Fitting a nanobody to a charged and aromatic surface of Cas2

A site that mixes lysine and arginine with exposed aromatic and aliphatic groups poses a double problem: a binder must cover the nonpolar surface without stranding charges away from water. The bacterial CRISPR-associated endoribonuclease Cas2 presented such a site to a 125-residue nanobody. All structures and outcomes described here were predicted by computation, and none was measured.

Target sequence: MRIVLFFDLPTKTAKNKRDYIRFRKYLLNEGFEMMQWSVYTRICNNHESMEKRMNLVQKNLPPKGSVRALPVTEKQYTNMRLMLGEKTSNEEHLKINQMTLF

Starting nanobody: DVQLVESGGGLVQPGGSLRLSCAASGFTFSNYAMGWFRQAPGKEREFIGAISPVENRTYYADSEQGRFTISRDNSKNTLYLQMNSLRPEDTAVYYCAKADHRPPGDDFRDWVDYWGQGTLVTVSS

Computed backbone of the complex, before any changes:
């Protein structure tokens, strides 16, 4: 299973930027990988592990903005199509298509 | 410990070319945006351009378009600056910069958290 996480956070003030950096670093430290602009993914071993991870992210949210998390199966993720662009270095090892998001 | 080590600077004739490198260590290189700045004597540090951690998207200061090319090799943890058609006014210390991946439209300088020590480029006949 994977979590696909999307965020849109304010960046106008110095506090906004600190909150952005803190949340991004939290995601990276917790095993999320950047797929593309503001889109992060994390492999989870099973449903229980995925639910635990979702709850931990909920407890570490920044104070403002939007954060969305979508659980997907590995089959769904490997079937993702790269409609435009090039694979990331992490994706090169898995030979998966990258989806472009707005 | 984060380290950014620039190299490839030196003396070059006007019209010449030079390729700068920035070797990065102490962090996961592929997670961070990277950029180049320069500082001429008596001037403030000037933004040249940056490259995203994914998609290899580059963007440049308006004044630098057409002569300079930024690239990165995530397998070697290295950032590059290819400089062509060099002019005496390009004489400066060139700095590598590490930044969090920033939203489009923001000033890249505001997101820099580490600077290299710089490498001197001198363009003179």
């Amino acid at each position: 299973m994977r979590i696909v996480l999307f965020f849109d956070l304010p960046t106008k003030t110095a506090k906004n930027k600190r909150d952005y950096i803190r949340f991004r670093k939290y995601l990276l430290n917790e095993g999320f990988e950047m797929m593309q602009w503001s889109v992060y993914t994390r492999i989870c071993n099973n449903h229980e592990s995925m639910e635990k991870r979702m709850n931990l992210v909920q407890k570490n949210l920044p104070p403002k903005g939007s954060v969305r998390a979508l659980p997907v199966t590995e089959k769904q993720y490997t079937n993702m199509r790269l409609m435009l662009g090039e694979k990331t270095s992490n994706e090169e090892h898995l030979k998966i298509n990258q989806m472009t998001l707005f | 410990d984060v380290q950014l080590v620039e190299s490839g600077g030196g003396l070059v004739q006007p019209g010449g070319s030079l390729r700068l490198s920035c070797a990065a260590s102490g962090f996961t290189f592929s997670n961070y945006a990277m950029g180049w700045f320069r500082q001429a004597p008596g001037k403030e540090r000037e933004f040249i351009g940056a490259i995203s951690p994914v998609e290899n998207r580059t963007y440049y200061a308006d004044s630098e378009q057409g002569r300079f090319t930024i690239s990165r090799d995530n397998s070697k943890n290295t950032l590059y600056l290819q400089m062509n058609s060099l002019r005496p006014e390009d004489t400066a210390v060139y700095y590598c910069a590490k930044a969090d991946h920033r939203p489009p439209g923001d000033d890249f300088r505001d997101w820099v958290d580490y600077w290299g020590q710089g490498t001197l480029v001198t363009v003179s006949s």

Numbering ran sequentially along each chain, without an antibody scheme. Each step edited the parent, the best nanobody so far, and residues belong to the nanobody unless assigned to the target. At the start, N31 in CDR1 made a backbone hydrogen bond to target R24 and rested on target L28. In CDR2, P53 and V54 met target M34 and T88, respectively. In CDR3, D100 and D110 formed salt bridges with target R24 and K17, while W111 lay against target T11, K17, Y20 and I21.

In step 1, incorporating Y to Q at position 32 and D to W at position 106 was predicted to reduce affinity sharply. Y32 had only grazed target R24 and K25, and D106 had no steady partner, yet the variant could not be placed reliably. These sparse contacts did not explain the loss.

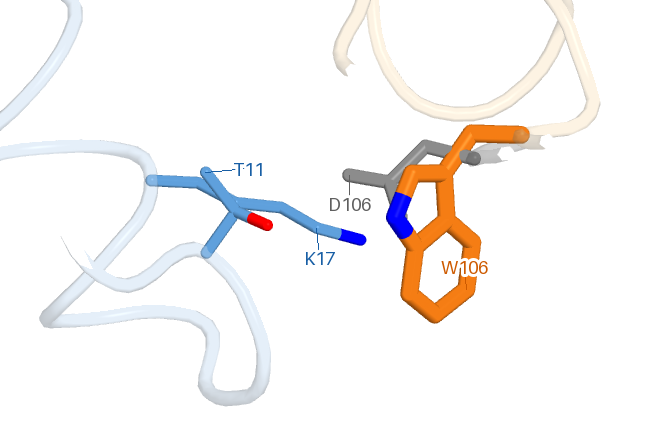
D to W at position 106 is overlaid on the parent's pose near target T11 and K17, with the old side chain gray, the new one orange and target residues blue. Throughout, dashed lines are the polar contacts of just the one model drawn; the text counts only contacts that most of the models share.

In step 2, the variant with N to D at position 31 and W to Q at position 111 was a much weaker predicted binder, with no dependable pose. Glutamine probably could not replace the broad indole surface against target Y20 and I21, although the new charge beside target L28 may also have contributed.

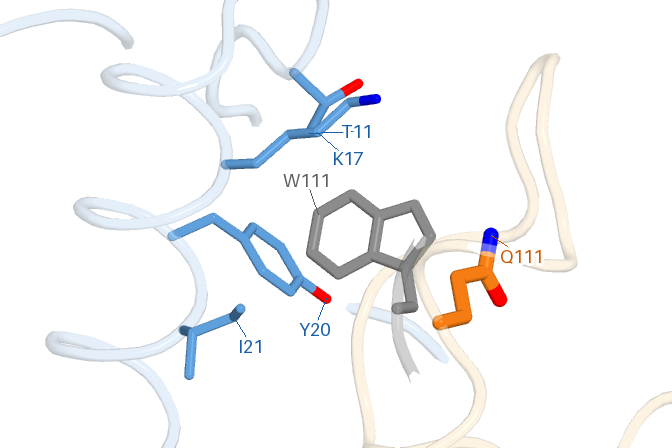
W to Q at position 111 is shown with target T11, K17, Y20 and I21.

Following D to E at position 100 and D to S at position 113 in step 3, the modelled complex was more stable, and this variant became the parent. E100 kept the contact with target I21 but not the salt bridge to target R24, and S113 gave up a marginal contact with target K25. Elsewhere, S52 gained a hydrogen bond to target W37, while D110 lost its salt bridge. A better seating of CDR2 may have outweighed the lost ion pairs.

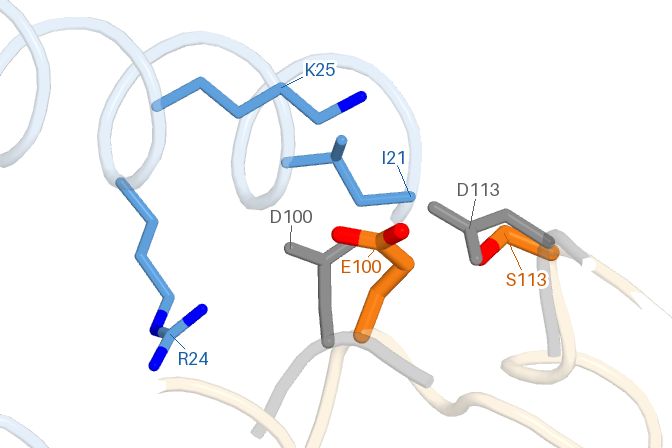
D to E at position 100 and D to S at position 113 appear with target I21, R24 and K25.

In step 4, introducing N to D at position 56 and D to E at position 110 lowered predicted affinity. E110 restored the salt bridge to target K17, and D56 brushed target S89. However, the nanobody shifted, losing the S52 hydrogen bond, a V54 contact with target Q36 and a D107 salt bridge to target K17, which together probably cost more than was gained.

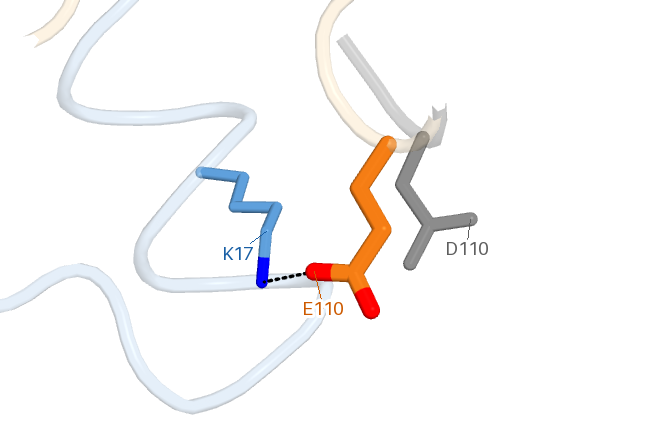
D to E at position 110 is shown beside target K17, with the parent overlaid on the new pose.

Step 5, with V to P at position 54 and R to F at position 102, gave a weaker predicted binder. Proline retained valine's contacts with target Q36 and T88 but not target M34. F102 scarcely reached target W37, against which arginine had lain, perhaps in a cation–π interaction. P53 and H101 gained contacts with that tryptophan, but the D107 salt bridge disappeared.

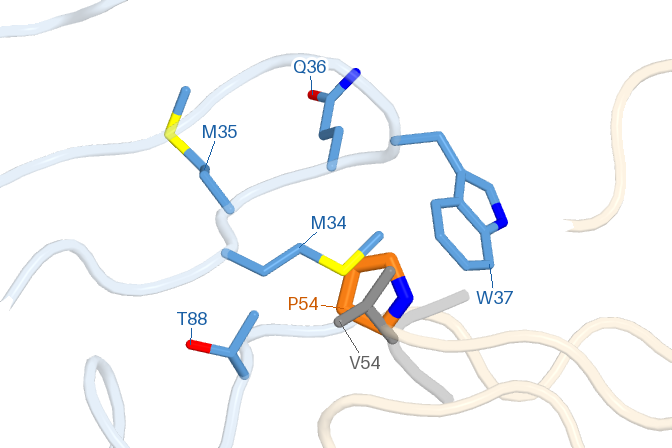
V to P at position 54 is shown with target M34, Q36, W37 and T88.

After V to P at position 54 and D to E at position 110 were combined in step 6, the complex was predicted to be more stable, and both edits were carried forward. P54 rested on target T88, P53 gained a backbone hydrogen bond to target W37, and E110 paired with target K17. Proline plausibly stiffened CDR2, while glutamate offered extra reach. Both edits had appeared in rejected pairs, suggesting that those setbacks depended on their companions.

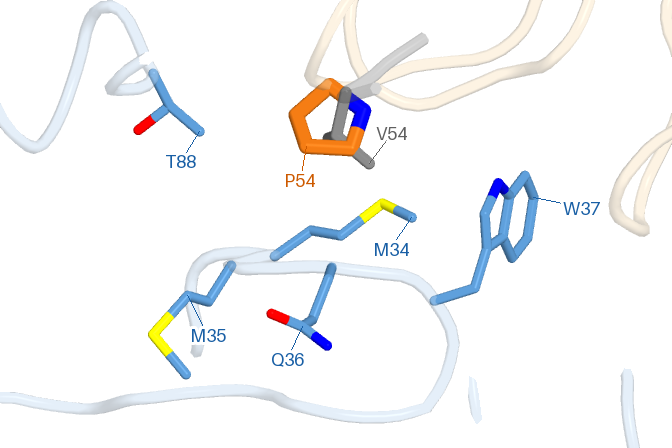
V to P at position 54 appears beside target M34 through W37 and T88.

In step 7, incorporating N to Q at position 31 and E to L at position 100 greatly reduced predicted affinity, leaving no reliable pose. A longer amide may have fitted poorly beside target R24 and L28, and leucine, although suited to target I21, removed an acid from a basic neighbourhood.

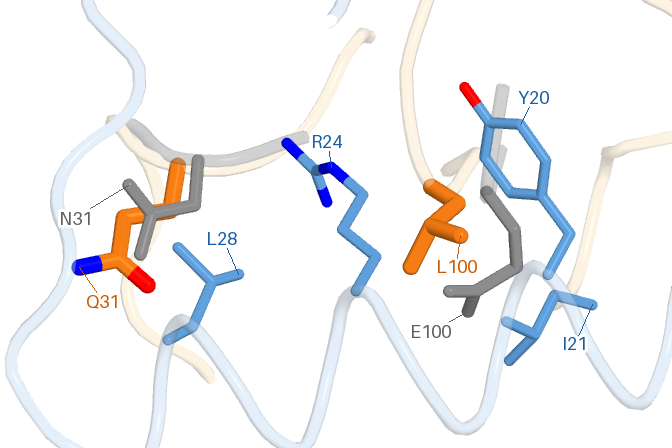
N to Q at position 31 and E to L at position 100 appear with target Y20, I21, R24 and L28.

The step 8 variant, with E to T at position 100 and R to N at position 102, was expected to bind far more weakly, and its placement was uncertain. Both edits shortened and neutralized CDR3 side chains, possibly withdrawing support from target I21 and W37 at once.

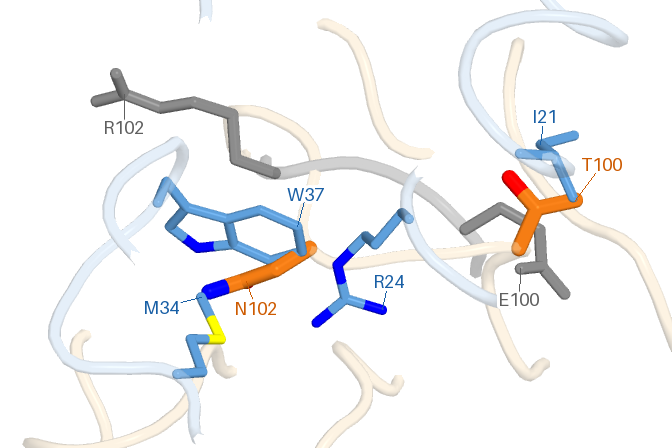
E to T at position 100 and R to N at position 102 are overlaid on the parent's pose near target I21, R24, M34 and W37.

Following S to K at position 30 and P to E at position 104 in step 9, computed stability rose, giving a new parent. K30 only skimmed target N90, and E104, like the proline before it, had no steady partner. The D107 salt bridge was lost, and E110 kept its ion pair with target K17 but no longer lay against it. The contacts left the improvement unexplained.

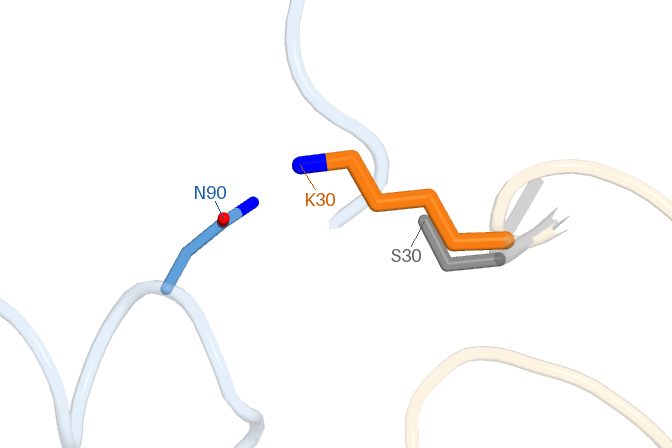
S to K at position 30 is shown near target N90.

In step 10, introducing K to L at position 30 and D to F at position 107 reduced predicted affinity. Faint contacts with target N90 and K17 vanished, as did a P54 contact with target M34. Neither hydrophobic replacement found a steady partner, so probably little was buried in return.

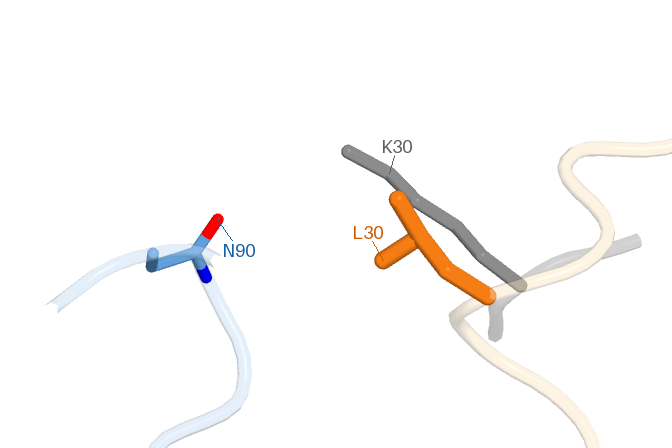
K to L at position 30 is shown near target N90.

Step 11, with E to W at position 100 and W to Q at position 111, produced a far weaker predicted binder that lacked a credible pose. Both original residues had touched target I21, and a tryptophan at 100 apparently could not stand in for the one removed.

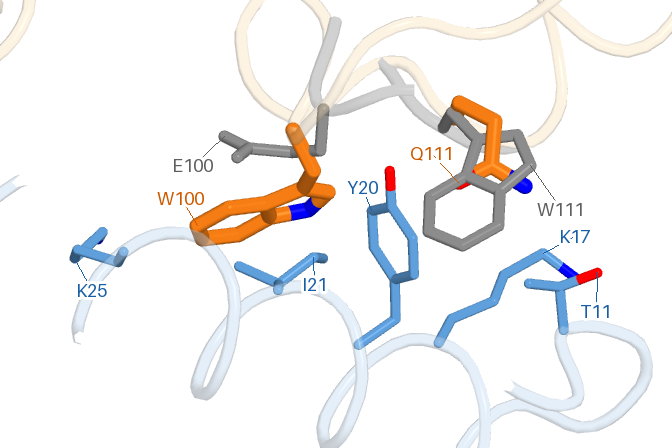
E to W at position 100 and W to Q at position 111 are overlaid on the parent's pose near target K17, Y20 and I21.

After S to K at position 52 and E to V at position 100 in step 12, the modelled complex was much less stable, with no settled arrangement. Lysine may have been too large where serine had bonded to target W37, and valine again removed the acid beside target I21.

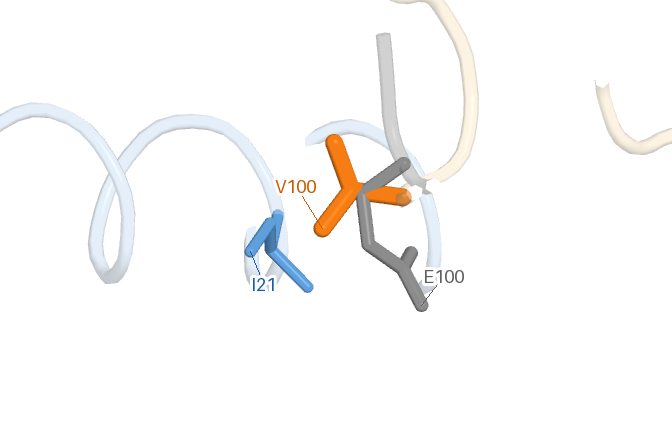
E to V at position 100 is overlaid on the parent's pose beside target I21.

In step 13, incorporating S to A at position 52 and R to V at position 102 cut predicted affinity severely. A52 touched target W37 but lacked serine's hydrogen-bonding hydroxyl, and V102 hardly reached the ring. The pose shifted and P53 also released that tryptophan. New hydrogen bonds to target R24 and T11 evidently did not compensate.

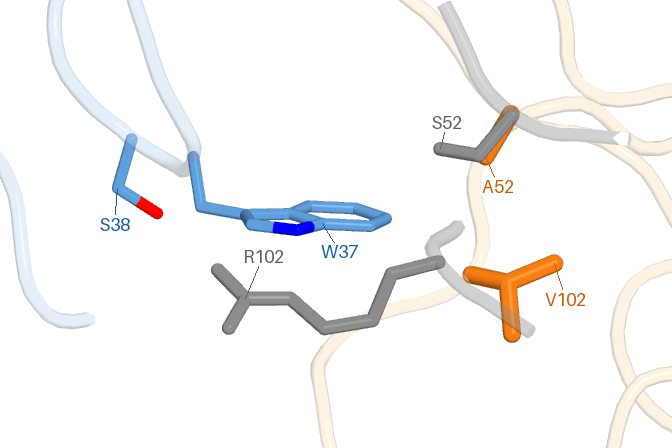
S to A at position 52 and R to V at position 102 appear with target W37 and S38.

The step 14 variant, with K to R at position 30 and P to V at position 54, was predicted to bind about as well as the parent, which was retained. R30 grazed target S89 instead of N90, and V54 met target M34, Q36 and W37. New E55 contacts with target G85 and E86 and a restored D107 salt bridge may have balanced the loss of the P53 backbone hydrogen bond.

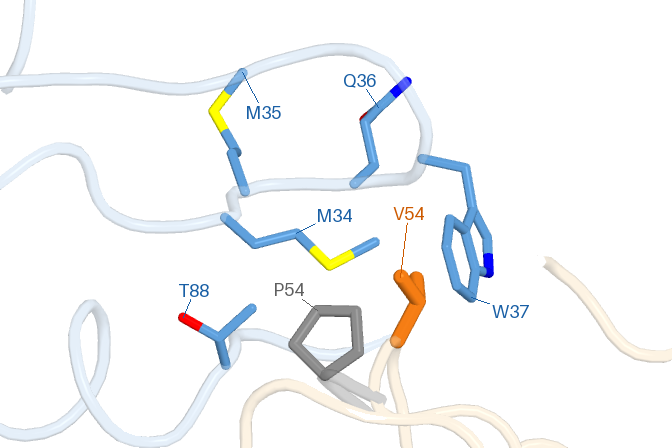
P to V at position 54 is shown with target M34, Q36, W37 and T88.

Following R to V at position 102 and E to D at position 110 in step 15, computed stability fell steeply. The shorter D110 touched target K17 without a salt bridge. V102 made little contact with target W37, and both S52 and P53 lost their hydrogen bonds to it. Added H101 contacts with target R24, M34 and W37 seemed a poor substitute.

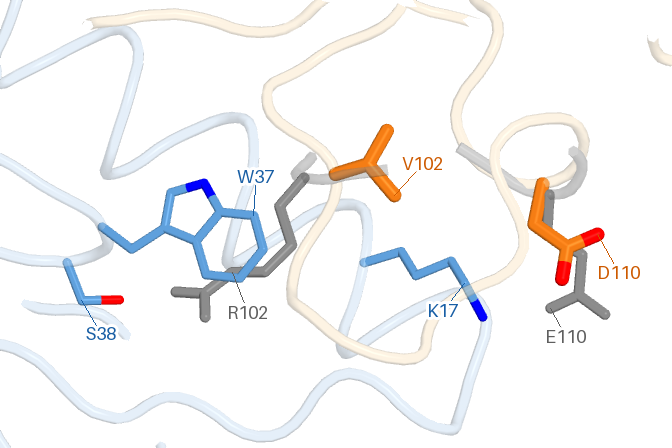
R to V at position 102 and E to D at position 110 appear with target K17, W37 and S38.

In step 16, introducing N to F at position 31 and P to A at position 53 greatly lowered predicted affinity. F31 kept asparagine's contacts and added target E33 and M34. A53, however, lost proline's hold on target W37 and only brushed target M34, and the S52 hydrogen bond broke. The CDR2 losses were the likelier cause, although neither edit was tested alone.

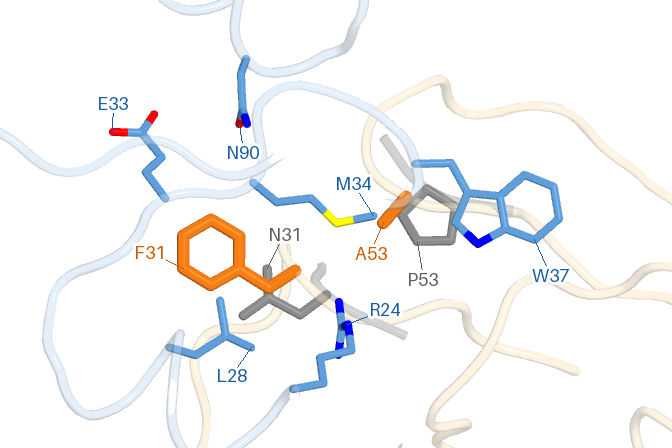
N to F at position 31 and P to A at position 53 appear with target R24, L28, E33, M34 and W37.

The best design came from step 9 and combined K30, P54, E100, E104, E110 and S113. It was predicted to bind far better than the start, through a confidently modelled interface.

Final nanobody: DVQLVESGGGLVQPGGSLRLSCAASGFTFKNYAMGWFRQAPGKEREFIGAISPPENRTYYADSEQGRFTISRDNSKNTLYLQMNSLRPEDTAVYYCAKAEHRPEGDDFREWVSYWGQGTLVTVSS

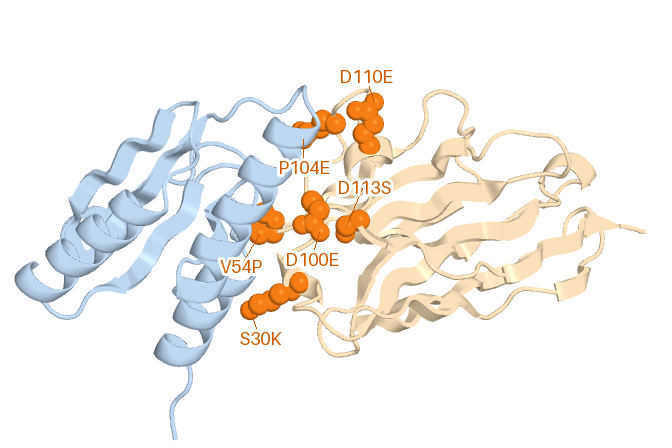
The final complex shows the target in pale blue and the nanobody in pale orange, with side chains that differ from the start as orange spheres.

Although paired edits left individual contributions uncertain, the predictions favored surrounding target W37 with a small hydroxyl at position 52, proline at 53 and arginine at 102, supported by A33. Along the target's basic helix, they favored N31 beside target R24 and L28, an acid at 100 against target I21, H101 on target Y20, glutamate at 110 to reach target K17, and tryptophan at 111. Position 54 accommodated proline or valine, and position 30 lysine or arginine. The predictions disfavored variants that neutralized position 100, shrank W111, placed hydrophobic groups where they had no partner, or gave up the S52 hydrogen bond to target W37 while gaining contacts elsewhere.